The surface that this nanobody covered on 3-hydroxyacyl-ACP dehydratase centred on a helix bearing both aliphatic and acidic side chains. On one side lay a histidine- and proline-containing stretch near the amino terminus, and on the other a loop.

Target sequence: MHRVELTIRADHPAFAGHFPGDPLLPGVSLLAEVLEAVLDDAVMAAAVGESPRIGAVKFLAPVRPGARLAITLEPGPRGLRFEVREGERVAATGQFEAPAR

Starting nanobody, numbered sequentially along its chain: QVQLQESGGGLVQPGGSLRLSCAASGFTIYNYTVSWVRQAPGEGREWVSSILRGTDYLYYADSVKGRFTIARDNVKNTLYLLMDSLKSDDTAVYYCARYDYKEQSYSWGQGTQVTVSS

Computed backbone of the complex, before any changes:
């Protein structure tokens, strides 16, 4: 199990225009941050391989400017499971899988 | 120098199709998360579709699922958006965007206008 803490800066450019009066981080921007957390750790990066597939992604709660997130990465028999939390609230879950070859 | 150049927009009737292209230079497109983002007049930005760097993970907004297809051509260093079954609600300027995770920032192209009108 590997844990990474990440703050989504309040002026993150993905919030501009998305959406006026109700700023939300796009789900793909959140996944990009999760992927970087995986690649920044040699053990986790090795578990997913060079061209990981991402499956079973669920976006469960909105992520807003200034959010303080905890990313938990857990290796398993089919790849690397991730969970993103803001405090007690789960914002997203999913799994990186090694490509079938 | 990082550059993104969109092309392929135009005027099309409802139900029609277009293919947008985003030619990338100054970086290898496979190594960055890249997106199509659209903005209609007086509206916010909508992340239409994306490919995560170094993967085959594809994202589509619910409003375009089943109608739009994103594709990355690593040989031509080009991102595509194939748009089918176009509706008037698809009228917007379409931008190509590259995510720079170190700075939490985007590099943007100039945009290409898509107009769906009878």
């Amino acid at each position: 199990m590997h844990r990474v803490e990440l703050t989504i800066r309040a002026d993150h450019p993905a919030f501009a225009g998305h959406f006026p009066g109700d700023p939300l981080l796009p789900g793909v921007s959140l996944l990009a941050e999760v992927l970087e957390a995986v690649l920044d750790d040699a053990v986790m990066a090795a578990a997913v391989g060079e061209s990981p597939r991402i499956g079973a992604v669920k976006f469960l709660a909105p992520v807003r400017p200034g959010a303080r997130l905890a990313i938990t990465l857990e290796p398993g028999p089919r790849g690397l499971r991730f969970e993103v939390r803001e405090g007690e609230r789960v914002a997203a879950t999913g799994q990186f899988e090694a490509p079938a070859r | 120098q990082v550059q993104l150049q969109e092309s392929g927009g135009g005027l099309v009737q409802p139900g029609g199709s277009l293919r947008l292209s985003c030619a990338a230079s100054g970086f290898t497109i496979y190594n960055y998360t890249v997106s199509w983002v659209r903005q209609a007049p007086g509206e916010g930005r909508e992340w239409v579709s994306s490919i995560l760097r170094g993967t085959d993970y594809l994202y589509y907004a619910d409003s375009v699922k089943g109608r739009f297809t994103i594709a990355r051509d690593n040989v031509k260093n080009t991102l595509y958006l194939l748009m089918d079954s176009l509706k008037s609600d698809d009228t917007a300027v379409y931008y190509c965007a590259r995510y720079d995770y170190k700075e939490q920032s985007y590099s943007w192209g100039q945009g290409t206008q898509v107009t769906v009108s009878s």

Initially, CDR2 covered the helix's aliphatic residues, CDR3 reached from the helix to the amino-terminal stretch, and CDR1 and the framework contributed at the edges. Each variant was made from, and compared with, the best design so far, termed the incumbent. All structures and outcomes were computed predictions, untested by experiment.

## Variant 1: Tyr106→Arg

When Tyr106→Arg was introduced into CDR3, predicted affinity fell sharply. The tyrosine had rested against target Ala14 and hydrogen-bonded to target Ser29. With arginine, the binder could not be placed reliably, leaving its contacts unknown.

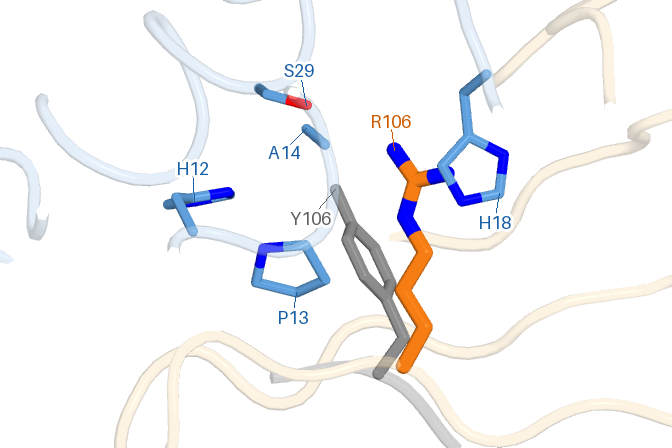
Tyr106→Arg beside target His12, Pro13, Ala14, His18 and Ser29, with the old side chain gray, the new one orange and target residues blue. These views use one predicted model apiece and draw its polar contacts as dashes; the text counts only contacts that most of the models share.

## Variant 2: Glu103→Asp

Glu103→Asp in CDR3 was predicted to make the binder more potent, and was carried forward. Both residues hydrogen-bonded to target Arg9 through their backbone, so the contacts did not explain the shorter acid's advantage.

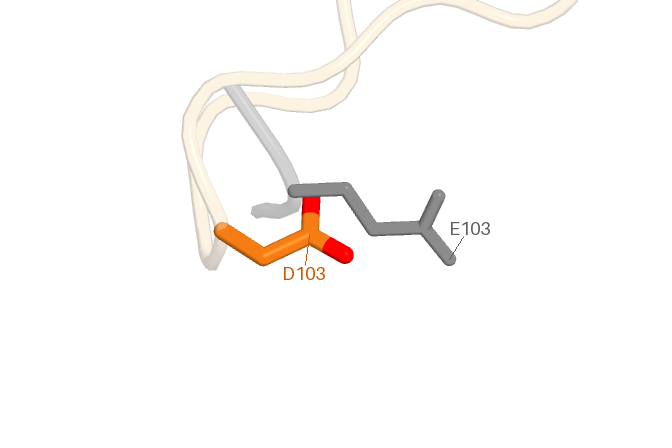
Close-up of Glu103→Asp.

## Variant 3: Tyr101→His

In the model, Tyr101→His looked like neither gain nor loss, and was not retained. Either ring lay against target Glu36, suggesting that this CDR3 contact did not require tyrosine.

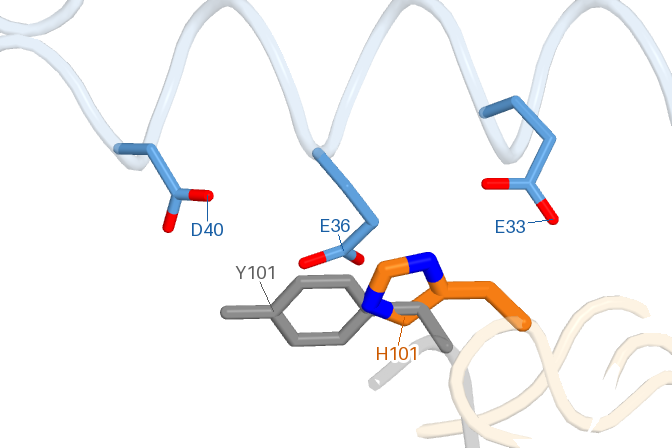
Tyr101→His with target Glu33, Glu36 and Asp40.

## Variant 4: Tyr99→Gln

The computed grip of the Tyr99→Gln variant neither tightened nor loosened appreciably, and tyrosine stayed. This CDR3 residue had hydrogen-bonded to target His12 and Glu33 while contacting Ala32 and Glu33. Glutamine kept only the Glu33 bond, which may therefore have been the interaction that mattered.

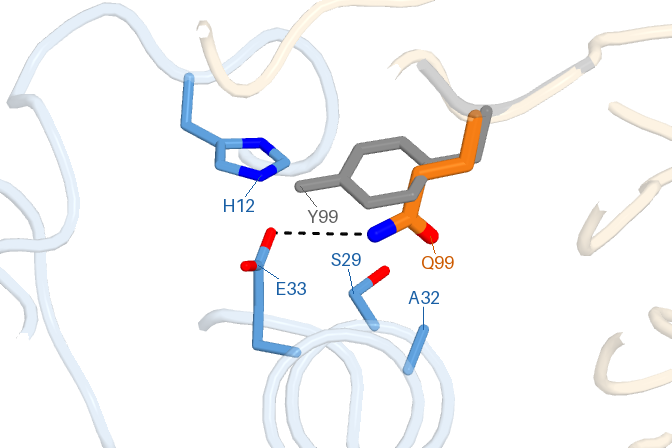
Tyr99→Gln with target His12, Ser29, Ala32 and Glu33.

## Variant 5: Asp100→Ile

Bearing Asp100→Ile, the binder was predicted to bind more strongly, and became the incumbent. Neither CDR3 residue touched the target consistently, so the effect was presumably indirect. Binder Trp47 exchanged its contact with target Ala14 for a backbone hydrogen bond to Ala16, and binder Arg53 reached target Leu39. Meanwhile, binder Tyr99 left target Ala32, and binder Gln104 lost its backbone bond to target Arg9.

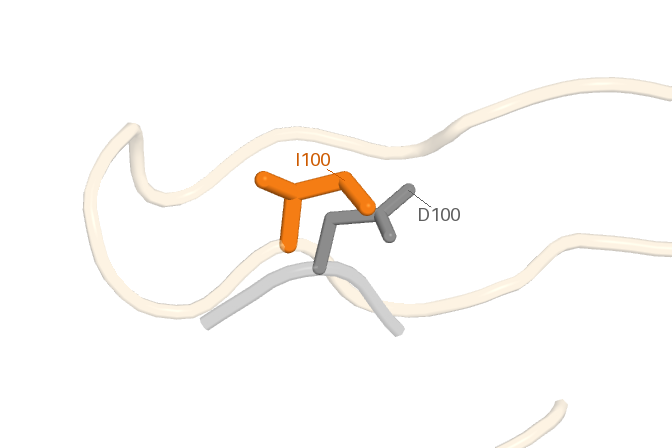
Close-up of Asp100→Ile.

## Variant 6: Tyr99→Phe and Tyr106→Leu

Applied to the incumbent, Tyr99→Phe and Tyr106→Leu disfavored predicted binding and were dropped. Lacking a hydroxyl, Phe99 lost the hydrogen bonds to target His12 and Glu33 and settled against Pro13. Binder Leu106 touched that proline, as its predecessor now did. The lost bonds were a plausible cause, although neither swap was isolated.

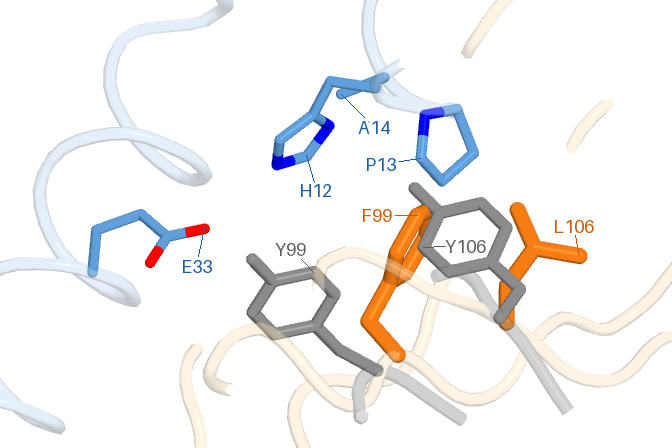
Tyr99→Phe and Tyr106→Leu with target His12, Pro13, Ala14 and Glu33.

## Variant 7: Thr33→Ser

When Thr33→Ser was placed in CDR1, modelled affinity fell, and the incumbent stood. Without threonine's methyl group, the residue only grazed target Ala32. Binder Trp47 also lost target Ala16, His18 and Pro26 while regaining Ala14, so the cost may have extended beyond the swapped site.

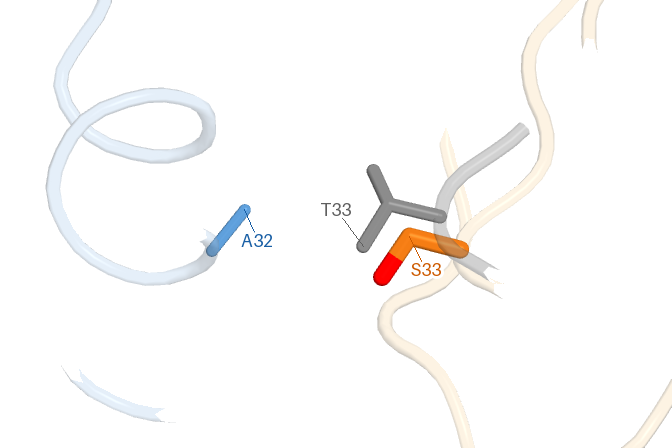
Thr33→Ser with target Ala32.

## Variant 8: Tyr99→Ala and Ser105→Asp

Tyr99→Ala with Ser105→Asp was predicted to render the binder far less potent, and neither was kept. Alanine gave up the interactions with target His12 and Glu33, while Asp105, also in CDR3, merely brushed target Arg9 and Pro13. This again suggested a need for a polar contact from position 99, though the added charge may have contributed.

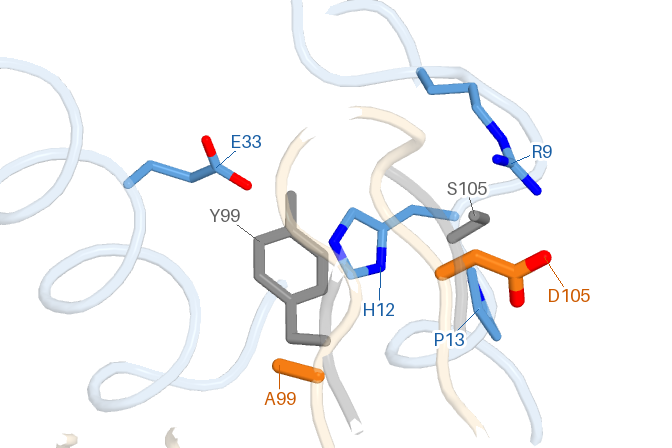
Tyr99→Ala and Ser105→Asp with target Arg9, His12, Pro13 and Glu33.

## Variant 9: Thr33→Ser and Tyr99→Arg

The variant combining Thr33→Ser and Tyr99→Arg looked like an improvement in the model, and became the incumbent. In a shifted pose, Arg99 replaced tyrosine's hydrogen bonds with salt bridges to target Glu33 and Glu36. Binder position 33 traded packing against target Ala32 for a hydrogen bond to Glu36. Binder Leu52 gained target Glu36 and Leu39, while binder Tyr30, Arg45 and Trp47 lost earlier hydrogen bonds. Because serine alone had been unfavorable, the gain apparently depended on arginine complementing the acidic helix, with or without help from serine.

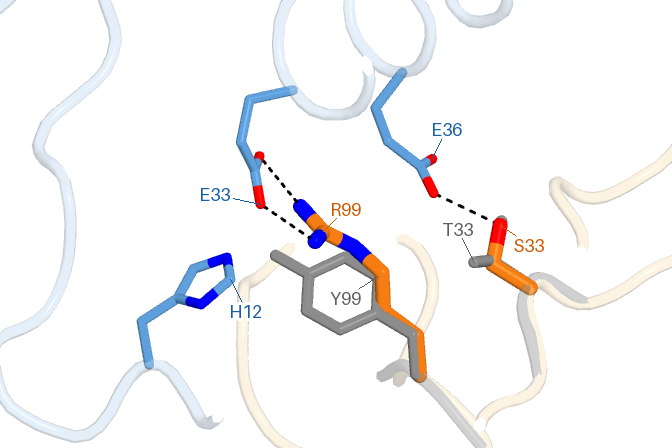
Tyr99→Arg and Thr33→Ser with target His12, Glu33 and Glu36, the old binder superimposed on the new pose.

## Variant 10: Leu52→Arg

With Leu52→Arg, the predicted grip loosened greatly, and leucine was retained. This CDR2 residue had nestled against target Leu35, Glu36 and Leu39. The variant yielded no dependable pose, perhaps because a long, charged side chain suited the two leucines poorly despite the neighboring acid.

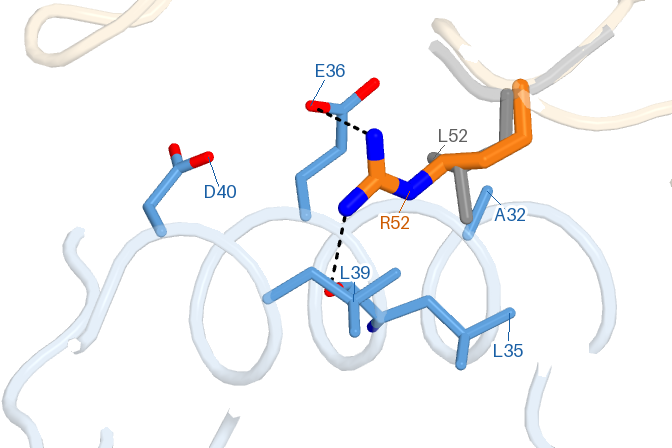
Leu52→Arg with target Ala32, Leu35, Glu36, Leu39 and Asp40.

## Variant 11: Tyr57→Lys and Arg99→Tyr

Carrying Tyr57→Lys and Arg99→Tyr, the binder was expected to bind much less strongly, and was set aside. The swaps removed a CDR2 ring lying against target Leu35 and Pro52, along with the charge that paired with target Glu33 and Glu36. No reliable arrangement emerged, and either loss could have contributed.

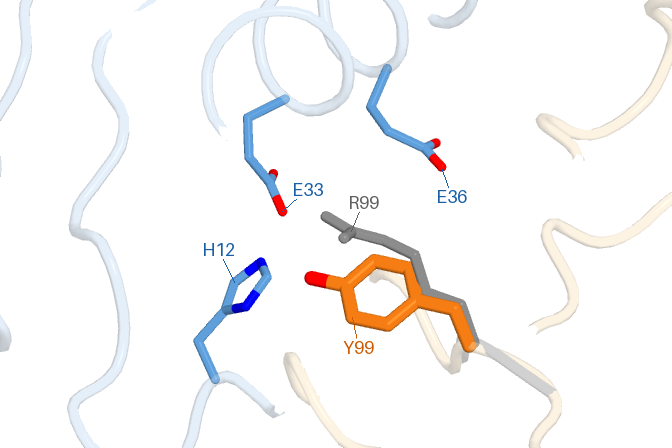
Arg99→Tyr with target His12, Glu33 and Glu36, the variant superimposed on the earlier pose.

## Variant 12: Thr55→Asn

Applied to CDR2, Thr55→Asn strongly disfavored computed binding and was discarded. Asparagine kept threonine's contacts with target Glu50 and Pro52 but lost Leu39, and binder Leu52 parted from target Glu36 and Leu39. The more polar amide probably supported this hydrophobic cluster less well.

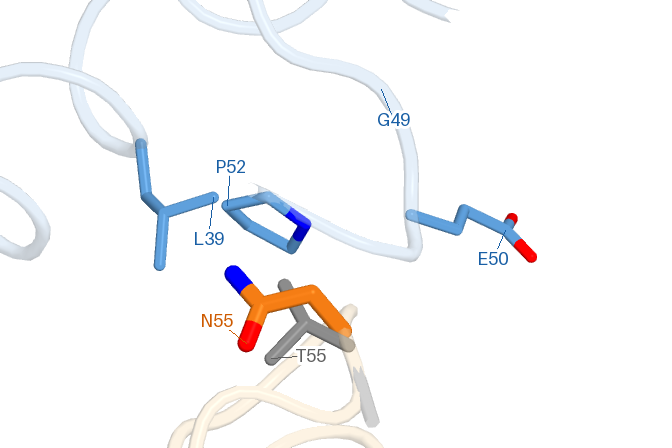
Thr55→Asn with target Leu39, Gly49, Glu50 and Pro52.

## Variant 13: Ser33→Tyr and Gln104→Leu

When Ser33→Tyr and Gln104→Leu were introduced together, predicted affinity dropped steeply, leaving the incumbent unchanged. Serine had hydrogen-bonded to target Glu36, and the CDR3 glutamine to the backbone of target Thr7 and Arg9. Tyrosine may have been too bulky, and leucine's side chain cannot form hydrogen bonds, but the pose was too uncertain to support either explanation.

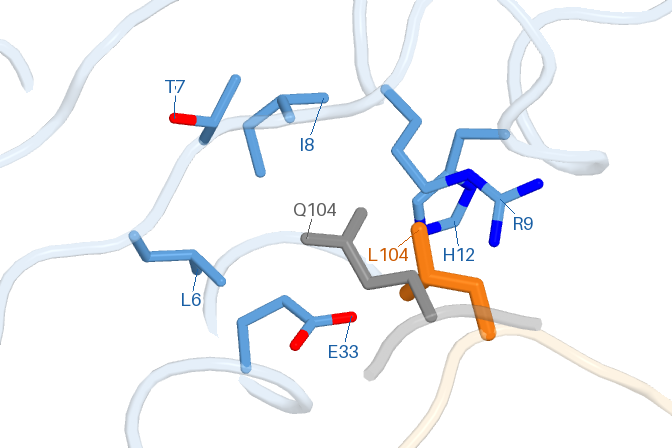
Gln104→Leu with target Leu6, Thr7, Ile8, Arg9, His12 and Glu33.

## Variant 14: Thr55→Leu and Tyr106→Met

Thr55→Leu and Tyr106→Met left the modelled binder far less potent, and were not adopted. As the pose moved, position 55 exchanged target Leu39 and Glu50 for Leu35 and Ile54, while Met106 preserved the contact with target Pro13. Binder Ser33 and Leu52 both lost target Glu36. The new hydrophobic contacts apparently did not compensate, though neither swap could be singled out.

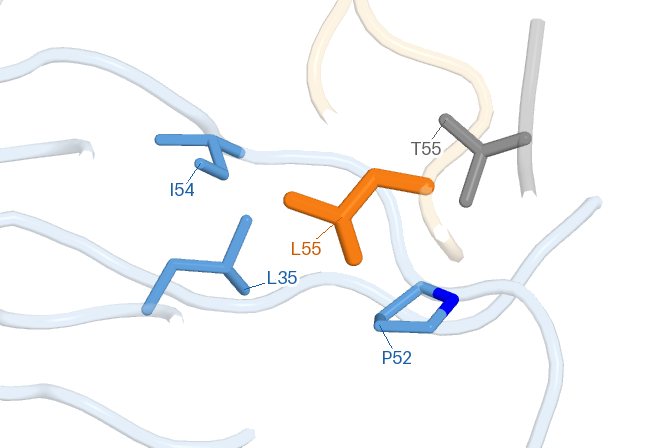
Thr55→Leu with target Leu35, Pro52 and Ile54, the old binder superimposed on the new pose.

## Variant 15: Tyr59→Lys and Tyr106→Val

Tyr59→Lys with Tyr106→Val looked like a large step backward in the prediction, and both tyrosines stayed. In CDR2, Lys59 kept target Val28 but lost Ala32, whereas binder Val106 still touched target Pro13. The binder shifted, breaking the bond from its Ser33 to target Glu36. One or both rings may have helped to hold its orientation.

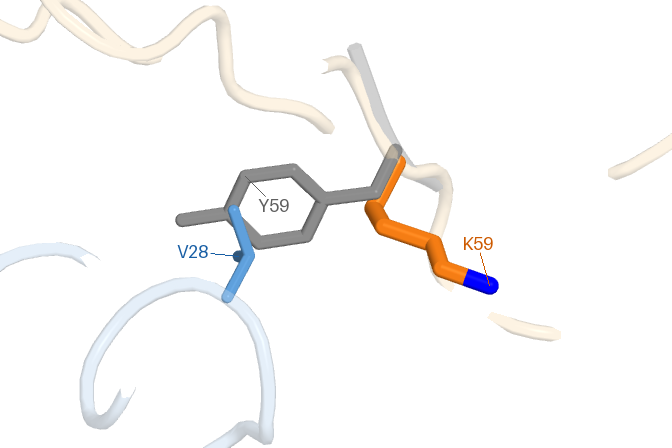
Tyr59→Lys with target Val28, the old binder superimposed on the new pose.

## Variant 16: Asp56→Thr

The predicted grip of the Asp56→Thr variant was essentially unchanged, and aspartate remained. Threonine no longer packed against target Ser51, but preserved the hydrogen bond to it and the backbone pairing with target Glu50. Charge thus seemed dispensable at this CDR2 position.

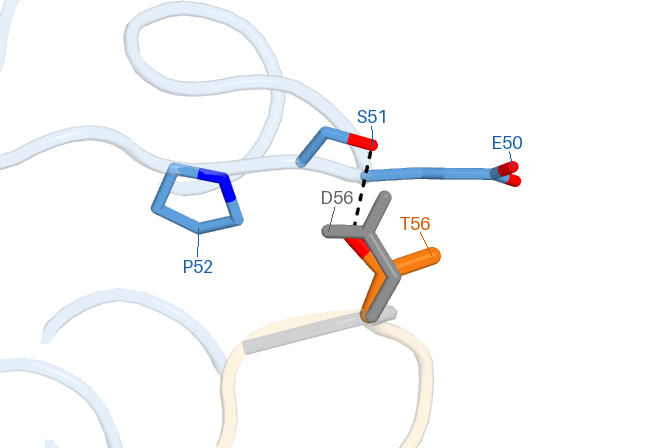
Asp56→Thr with target Glu50, Ser51 and Pro52.

## Variant 17: Tyr106→Arg

Bearing Tyr106→Arg in this newer background, the binder was predicted to bind much less strongly, and the swap was rejected. Arginine maintained the contact with target Pro13 and added a salt bridge to Glu33, but binder Thr55 lost target Leu39, Glu50 and Pro52. The extra ion pair apparently came at the expense of CDR2 packing.

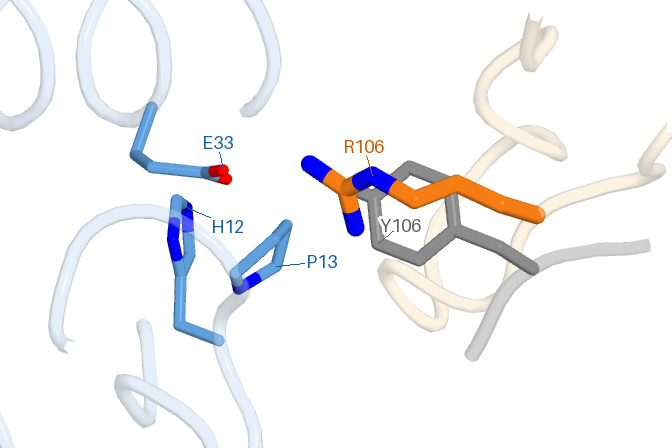
Tyr106→Arg with target His12, Pro13 and Glu33.

## The resulting design and the target's preferences

The best design overall was variant 9: QVQLQESGGGLVQPGGSLRLSCAASGFTIYNYSVSWVRQAPGEGREWVSSILRGTDYLYYADSVKGRFTIARDNVKNTLYLLMDSLKSDDTAVYYCARRIYKDQSYSWGQGTQVTVSS

It carried Thr33→Ser, Tyr99→Arg, Asp100→Ile and Glu103→Asp, had a confidently modelled interface, and was predicted to bind far better than the starting nanobody.

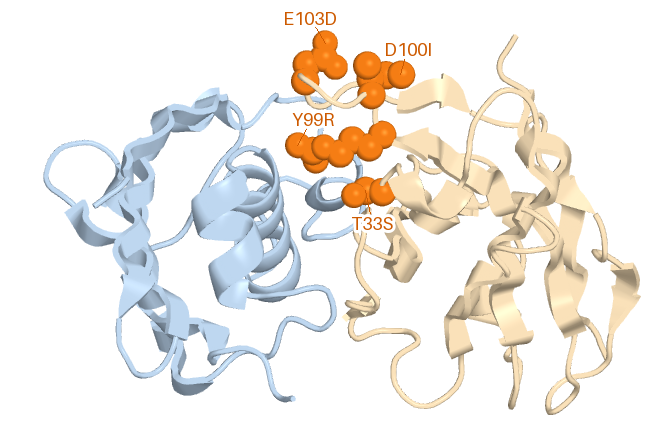
The final complex, with the target pale blue, the binder pale orange and the side chains differing from the start as orange spheres.

The predictions favored a binder that answered both chemistries of the target helix. Its acids, Glu33, Glu36 and Asp40, were met by binder Arg99 and Arg53, with Ser33 acceptable alongside Arg99. Its aliphatic residues were covered by leucine at binder position 52, threonine at 55 and tyrosines at 57 and 59, although those rings were only ever swapped with other residues. At the margins, the favored design had hydrogen-bonding residues at 56 and 104, and its Trp47 and Tyr106 lay against target Pro13. Binder Ile100 and Asp103 were preferred without a clear explanation in their own contacts.

The predictions argued against arginine at binder positions 52 and 106, asparagine at 55 and, less certainly, a nonpolar residue at 99. Above all, they favored adding charge complementarity only where CDR2 stayed seated on the target's hydrophobic patch around Leu35, Leu39 and Pro52.